Nanobody variants against a Halomonadaceae coiled coil domain-containing protein

The target is a coiled coil domain-containing protein from Halomonadaceae, with this sequence: MNKRDDFIERMKANLEAWNAEIDILAAKAREAGDEARVKYHDDIERLKQRRDETRELLEELQQTSEAAWGTLRQGLEESWERLRKAFADASSHFK

The starting nanobody, numbered sequentially rather than by an antibody scheme, is: QVQLVESGGGLVQAGGSLRLSCAASGSISSINTYGWYRQAPGKQRDFLAVIISDGGAKYADSVKGRFTISRDNAKNTAYLQMNSLKVEDTAVYYCAARLEGGIFFDYWGQGTQVTVSS

The predicted pose of the binder on its target:
């Protein structure tokens, strides 16, 4: 309803979608062969770590008062951008 | 931008099937990901499925085996085939899209009502 709750709902929806996309990328890495799987293992684990960090920020935002929400919102958006960039870099290897 | 319009909703008896469509229009250069969500009155929005540009798909456990997401890139359209429908599937179903290079599902449809009667 209000802008804060709407933002949180959208971010939850996006987190669920990114979780699924990371799983799809991980499956591609397994199918690409042993050398590719080993080479990109750290990239996939880094993506999962960025996803977990983003989830934790979103959970904190859900518990935060309106007065502090703007700072946490900015931090969450920055965390999403780092996740997007890491995903784009990792996925470019598999086309 | 991009506009998404869902269609195919309606009333169906439990055990039945429906196929939802999500037509994308506007300045469409490349949609990386389509997603399907649903929301029942008084509940949080539920994730159902995503499909990426090459056809890779992932489903929520609650619908795996019953729902199938697909896409037709030539028509800029995504689909959700829903089989073995249950009363619990009653909700407004939303399509969402994320462009290549984008961070978020920035584009959402208005939703289409699906009602499953016993």
């Amino acid at each position: 309803m209000n802008k804060r709750d709407d933002f949180i709902e959208r971010m939850k929806a996006n987190l669920e979608a990114w979780n699924a996309e990371i799983d799809i990328l991980a499956a591609k890495a397994r199918e690409a062969g042993d050398e590719a799987r080993v080479k990109y293992h750290d990239d996939i684990e880094r993506l999962k770590q960025r996803r977990d960090e983003t989830r934790e920020l979103l959970e904190e935002l859900q518990q935060t008062s309106e007065a502090a929400w703007g700072t946490l919102r900015q931090g969450l958006e920055e965390s999403w951008e780092r996740l997007r960039k890491a995903f784009a870099d990792a996925s470019s290897h598999f086309k | 931008q991009v506009q998404l319009v869902e269609s195919g909703g309606g009333l169906v008896q439990a055990g039945g099937s429906l196929r939802l469509s999500c037509a994308a229009s506007g300045s469409i250069s490349s949609i990386n990901t389509y997603g399907w969500y649903r929301q029942a009155p008084g509940k949080q929005r539920d994730f159902l499925a995503v499909i990426i540009s090459d056809g890779g798909a992932k489903y929520a456990d609650s619908v795996k085996g019953r729902f199938t997401i697909s896409r037709d890139n030539a028509k800029n359209t995504a689909y959700l085939q829903m089989n073995s429908l249950k009363v619990e599937d009653t909700a407004v179903y939303y399509c969402a899209a994320r462009l290549e290079g984008g961070i978020f599902f920035d584009y959402w449809g208005q939703g289409t009502q699906v009602t499953v009667s016993s």

All structures and outcomes here come from computation, and none from experiment.

1. With p.Ile52Glu + p.Lys58Leu, would the binder hold the target more firmly than the reference, the best design so far? No, far less firmly, by prediction. The starting design's CDR2 rests Ile52 on the target's Glu21 and Ile24, while its Lys58 lies against Ala20, Asp23 and Ile24 and forms a salt bridge with Asp23. The variant has no reliable pose. Placing an acid beside the target's Glu21 may cause repulsion, and leucine cannot keep the bridge.

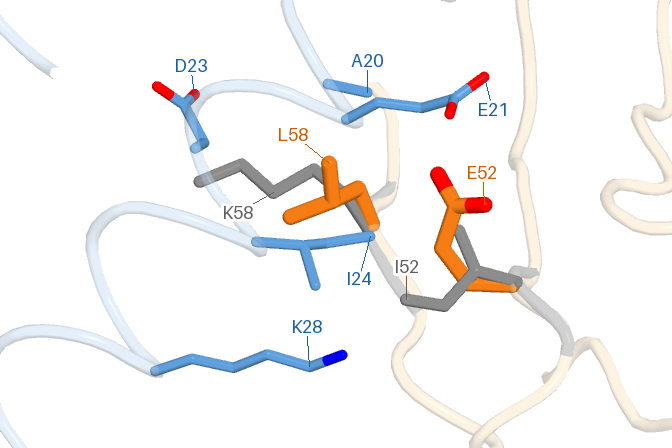
The mutations p.Ile52Glu + p.Lys58Leu are laid onto the reference pose near Glu21, Asp23 and Ile24, with old side chains gray, new ones orange and target residues blue. Only one of the repeated predictions is pictured each time, with dashes for its possible hydrogen bonds; the description keeps to bonds found in a majority of the models.

2. How would you characterise the outcome of p.Ile52His + p.Phe104Leu? Predicted binding is impaired. In CDR3, Leu104 keeps phenylalanine's contacts with the target's Met11, Asn14 and Trp80. His52, however, only grazes the target's Glu21, Lys28 and Phe87 and leaves Ile24. That lost packing is the likelier cause, and a new hydrogen bond from framework Arg45 to the target's Glu9 does not offset it.

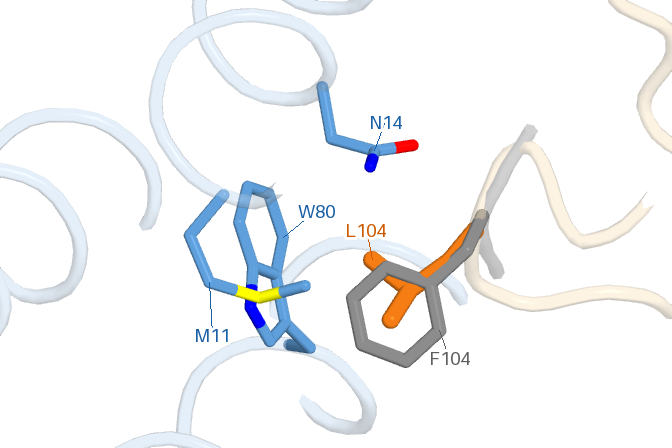
The p.Phe104Leu site is shown with the target's Met11, Asn14 and Trp80.

3. What happens to affinity when p.Arg98Glu + p.Ile103Val is introduced? Predicted affinity falls steeply, and no dependable pose emerges. In the reference CDR3, Arg98 lies on the target's Trp18 and pairs with Glu21, while Ile103 contacts the target's Trp80, Glu81 and Arg84. Valine is a modest trim, so suspicion falls on the charge reversal, which replaces a salt bridge with two facing acids.

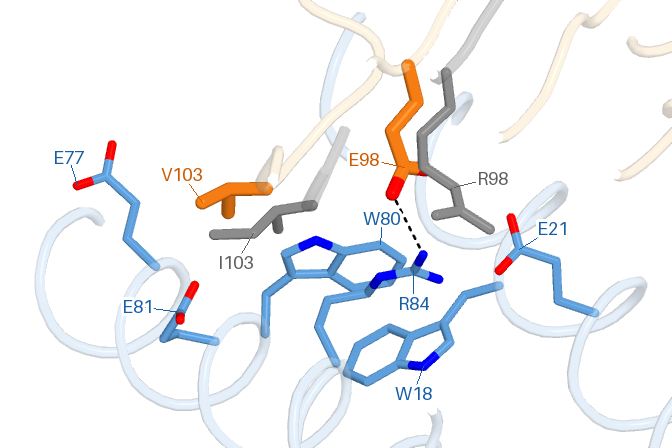
The mutations p.Arg98Glu + p.Ile103Val appear with the target's Trp18, Glu21, Trp80 and Arg84.

4. What is the expected effect of p.Ile103Phe + p.Phe104Asn on binding? It is expected to have little effect. Binder residue 103 keeps its backbone hydrogen bond to the target's Trp18, and its new ring adds packing on Trp18 and Leu83 while leaving Glu81. Asn104 gives up the target's Met11 but stays against Asn14 and hydrogen-bonds to Trp80. Gains and losses may cancel.

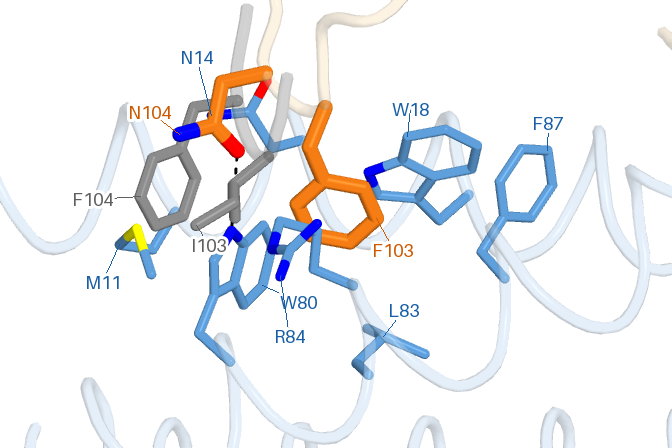
The mutations p.Ile103Phe + p.Phe104Asn are drawn with the target's Met11, Asn14, Trp18, Trp80 and Leu83.

5. Would swapping in p.Asp54Ser + p.Arg98Leu + p.Phe104Tyr be an upgrade? No, it is predicted to be a major downgrade. The variant cannot be placed on the target with confidence. Neutral residues remove the salt bridges from CDR2's Asp54 to the target's Lys28 and from Arg98 to the target's Glu21, while position 104 gains a hydroxyl. The lost charge pairing is a plausible cause, though no mutation is isolated.

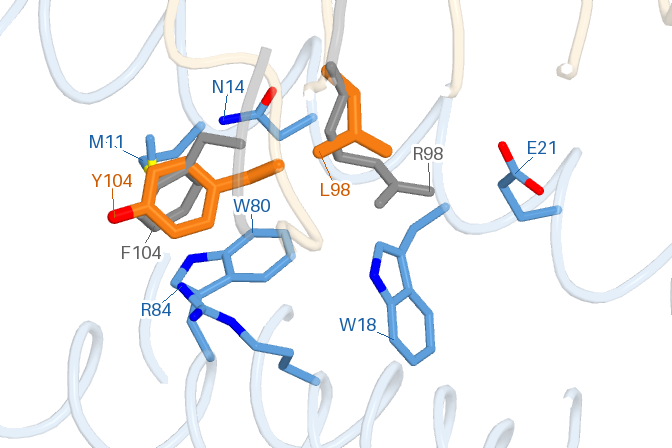
The mutations p.Arg98Leu + p.Phe104Tyr are shown among the target's Met11, Trp18, Glu21 and Trp80.

6. What does p.Asn32Met + p.Gly102Tyr + p.Phe105Asn do to the interaction? It loosens the modelled interaction. In CDR3, Asn105 retains the backbone hydrogen bond to the target's Asn14 but loses the ring's packing on Ala17, which may explain the decline. The other side chains offer little: CDR1's Met32 loses a faint contact with the target's Glu21, and CDR3's Tyr102 merely brushes the target's Arg84. The binder's Asp106 gains a salt bridge to the target's Arg10, to no net benefit.

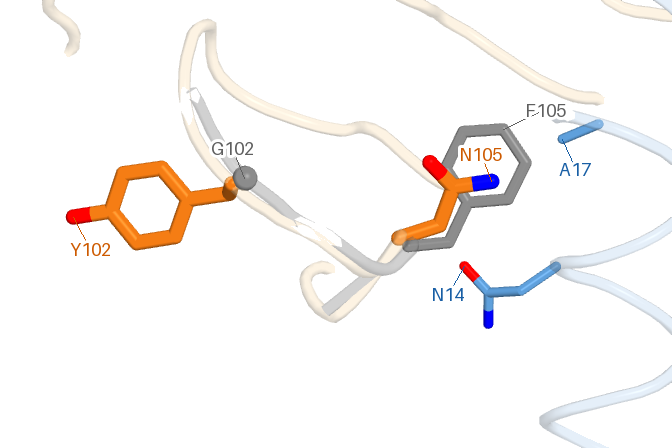
The mutations p.Gly102Tyr + p.Phe105Asn appear with the target's Asn14 and Ala17.

7. Would the binder hold on more firmly with p.Asp54Trp + p.Lys58Asn? Yes, it is predicted to, and this variant becomes the reference. The salt bridges to the target's Lys28 and Asp23 both disappear. Instead, Trp54 lies against the target's Ile24 and Lys28, and Asn58 hydrogen-bonds to the backbone of the target's Ala20 while contacting Ala20 and Ile24. Close packing and a backbone hydrogen bond may be worth more here than charge pairs that compete with water.

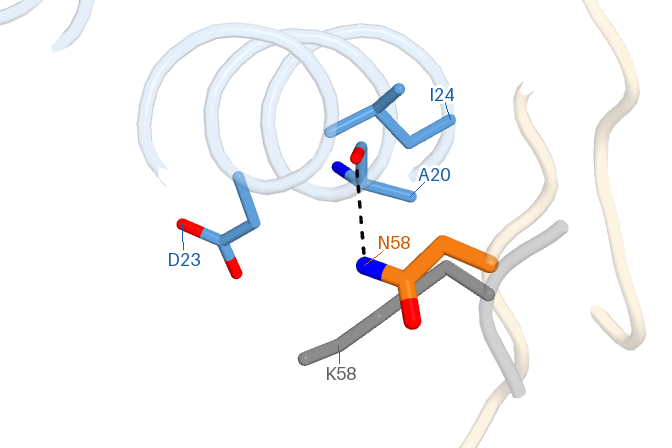
The p.Lys58Asn site is shown beside the target's Ala20, Asp23 and Ile24.

8. How does binding fare with p.Gly101Leu + p.Ile103Gly + p.Phe104Asp? It is computed to be impaired. In CDR3, Leu101 finds new packing on the target's Glu21, Leu25, Phe87 and Ser91. But Gly103 keeps only its backbone hydrogen bond to the target's Trp18, and Asp104 only hydrogen-bonds to the target's Trp80. The binder's Arg98 also slips off the target's Trp18, and CDR1's Thr33 off Glu21. Stripping nonpolar cover from the target's tryptophans probably outweighs the gain.

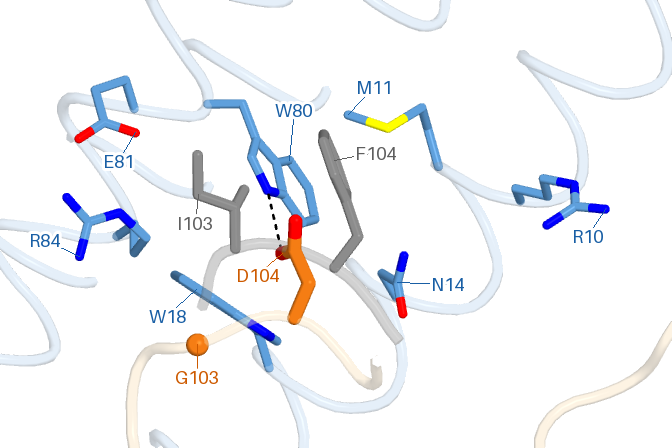
The mutations p.Ile103Gly + p.Phe104Asp are drawn with the target's Met11, Trp18, Trp80 and Arg84.

9. What happens to affinity with p.Trp54Asp + p.Asn58Gly? Modelled affinity falls. Asp54 recovers its salt bridge to the target's Lys28 at the price of tryptophan's packing. Gly58 loses the hydrogen bond to the target's Ala20 and scarcely reaches Ala20 or Ile24. With both mutations uncovering the target's Ile24, the restored bridge seems too little compensation.

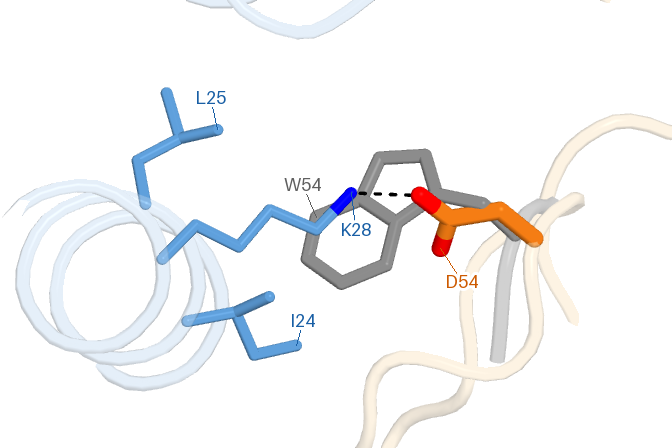
The p.Trp54Asp site appears with the target's Ile24, Leu25 and Lys28.

10. What effect should be expected from p.Trp54Asp + p.Phe104Ile? Binding is expected to stay about the same. Asp54 again trades packing for the bridge to the target's Lys28. Ile104 preserves the contacts with the target's Met11, Asn14 and Trp80 and adds Trp18, while the binder's Ile103 gains the target's Trp18, Leu83 and Phe87. Compared with variant 9, this suggests that keeping Asn58 matters, that the CDR3 packing compensates, or both.

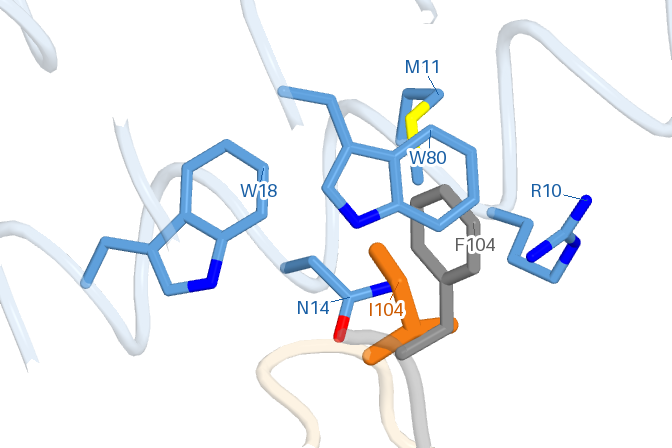
The p.Phe104Ile site is shown with the target's Met11, Asn14, Trp18 and Trp80.

11. Suppose p.Arg98Tyr + p.Phe104Tyr is swapped in: is that an upgrade? No, the prediction is a downgrade. Tyr98 hydrogen-bonds to the target's Glu21 but loses arginine's salt bridge and its packing on Trp18. Tyr104 keeps phenylalanine's contacts and adds packing and a hydrogen bond with the target's Arg10. Losing arginine is therefore the likelier problem, as a neutral hydroxyl cannot balance the acid's charge.

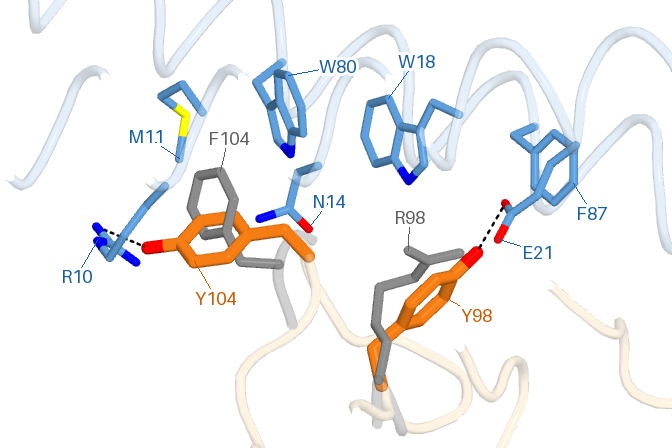
The mutations p.Arg98Tyr + p.Phe104Tyr appear with the target's Arg10, Trp18, Glu21 and Trp80.

12. What does p.Thr33Glu + p.Trp54Glu + p.Asn58Val do to the interaction? It greatly loosens the predicted interaction, leaving no trustworthy pose. The reference's Thr33 hydrogen-bonds to the target's Glu21, so a glutamate there could be repelled. Glu54 also removes the ring from the target's Ile24 and Lys28, and valine's side chain cannot hydrogen-bond to the target's Ala20. Any of these could contribute.

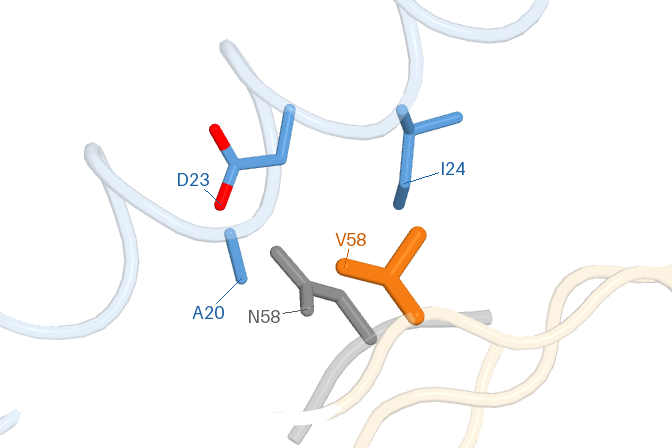
The p.Asn58Val site is drawn beside the target's Ala20, Asp23 and Ile24.

13. Would p.Ile52Leu + p.Ile103Val + p.Phe104Leu give a firmer hold? Yes, the modelled hold is firmer, and all three mutations enter the reference. Ile52 had come to rest only on the target's Glu21, whereas Leu52 also reaches Ile24 and Phe87. Val103 keeps the backbone bond to the target's Trp18 and packing on Trp80 and Arg84, shedding Glu81, and Leu104 retains phenylalanine's partners. The binder's Thr33 lets go of the target's Glu21. Leucine's reach at 52 may drive the gain, but it is not tested alone.

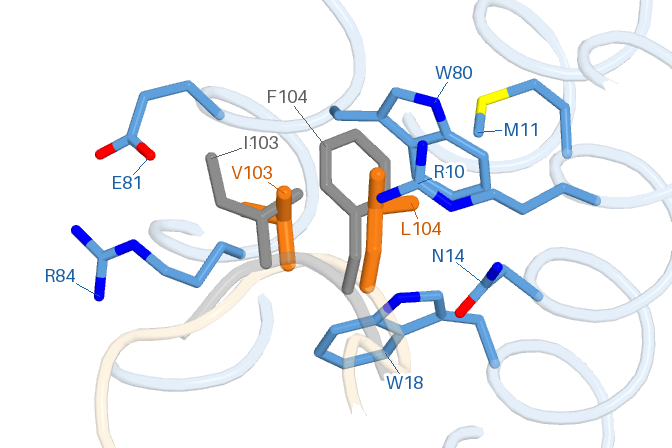
The mutations p.Ile103Val + p.Phe104Leu are shown with the target's Met11, Trp18, Trp80 and Arg84.

14. How would you describe the outcome of p.Leu52Gly + p.Gly56Thr? Computed binding is impaired. In CDR2, Thr56 settles on the target's Ile24, which glycine only skimmed, and Trp54 shifts from Ile24 to the target's Leu25 and Ser91. Gly52, however, abandons the target's Glu21, Ile24 and Phe87, probably leaving a gap that these contacts cannot make up for.

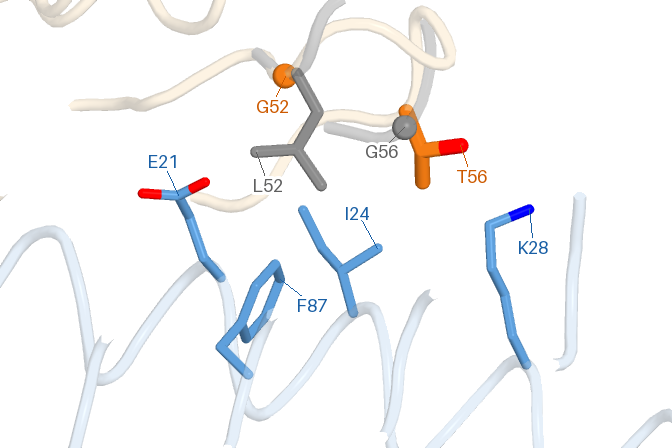
The mutations p.Leu52Gly + p.Gly56Thr appear with the target's Glu21, Ile24 and Phe87.

15. What happens to affinity when p.Asn32Asp + p.Gly56Ser is introduced? Predicted affinity rises, and the variant becomes the reference. Ser56 turns glycine's glancing contact with the target's Ile24 into packing, although the binder's Trp54 leaves that residue. Binder position 32 makes no lasting contact before or after. Serine is the more visible explanation, but an indirect effect of Asp32 remains possible.

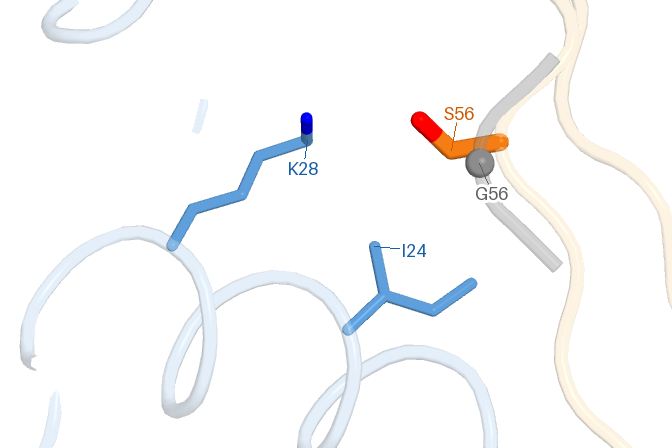
The p.Gly56Ser site is shown with the target's Ile24 and Lys28.

16. What is the expected effect of p.Ser56Asn + p.Ala57Leu? It is expected to diminish binding. Asn56 sits against the target's Ile24 as serine does, and Leu57, also in CDR2, only grazes it, as alanine does. The contacts do not explain the decline.

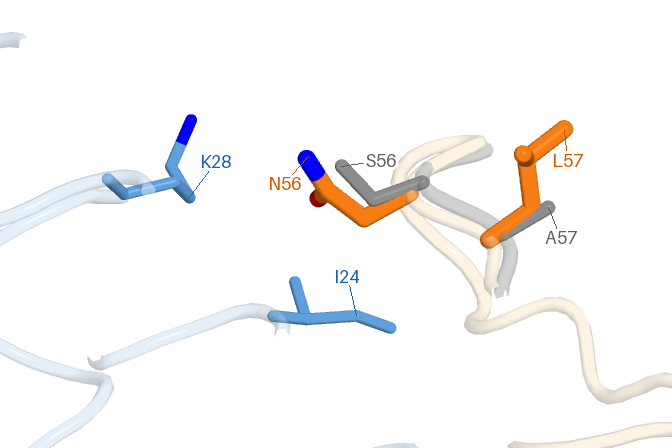
The mutations p.Ser56Asn + p.Ala57Leu are drawn near the target's Ile24 and Lys28.

17. Would p.Leu52Arg + p.Arg98Phe + p.Gly102Lys be an upgrade? No, a severe downgrade is predicted, with no credible pose. Arg52 brings charge to where leucine contacts the target's Ile24 and Phe87, Phe98 cannot form the salt bridge to the target's Glu21, and Lys102 adds a positive charge near the target's Arg84. Positive charge elsewhere apparently does not stand in for Arg98.

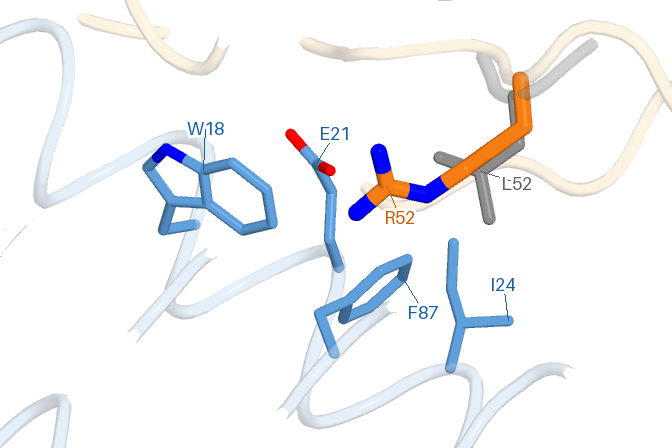
The p.Leu52Arg mutation is laid onto the reference pose near the target's Trp18, Glu21, Ile24 and Phe87.

The best design is variant 15, which has a confidently modelled interface and is predicted to bind far better than the start. It carries p.Asn32Asp + p.Ile52Leu + p.Asp54Trp + p.Gly56Ser + p.Lys58Asn + p.Ile103Val + p.Phe104Leu.

Its sequence is: QVQLVESGGGLVQAGGSLRLSCAASGSISSIDTYGWYRQAPGKQRDFLAVILSWGSANYADSVKGRFTISRDNAKNTAYLQMNSLKVEDTAVYYCAARLEGGVLFDYWGQGTQVTVSS

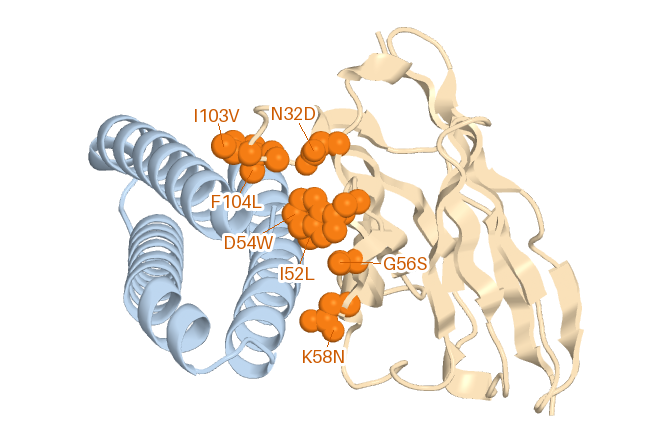
The whole final complex shows the target in pale blue and the binder in pale orange, with side chains that differ from the start as orange spheres.

The predictions favor a binder that covers this helical surface with mostly nonpolar side chains and keeps arginine at 98, against the target's Trp18 and Glu21. Every variant replacing that arginine fares worse, though always alongside other mutations.

In CDR2, they favor leucine or isoleucine at 52, serine at 56 and asparagine at 58, gathered around the target's Ile24, with Asn58 bonding to the target's Ala20 backbone. Tryptophan at 54, which ends up against the target's Ser91, is part of the best combination, although aspartate can be tolerated.

In CDR3, they favor a nonpolar residue at 103 against the target's Trp80 and Arg84, and phenylalanine at 105 over the target's Ala17, with backbone hydrogen bonds to the target's Trp18 and Asn14, respectively. Position 104, facing the target's Met11, Asn14 and Trp80, is more permissive: leucine, isoleucine or phenylalanine suits it, and asparagine passes alongside Phe103. Framework Tyr37 and Phe47 keep their contacts with the target's Ala13 and Glu16 but are never varied.

The predictions argue against acids at binder positions 33, 52 and 98, all next to the target's Glu21, against charged or polar residues at 52, and against cutting 52, 58 or 103 down to glycine.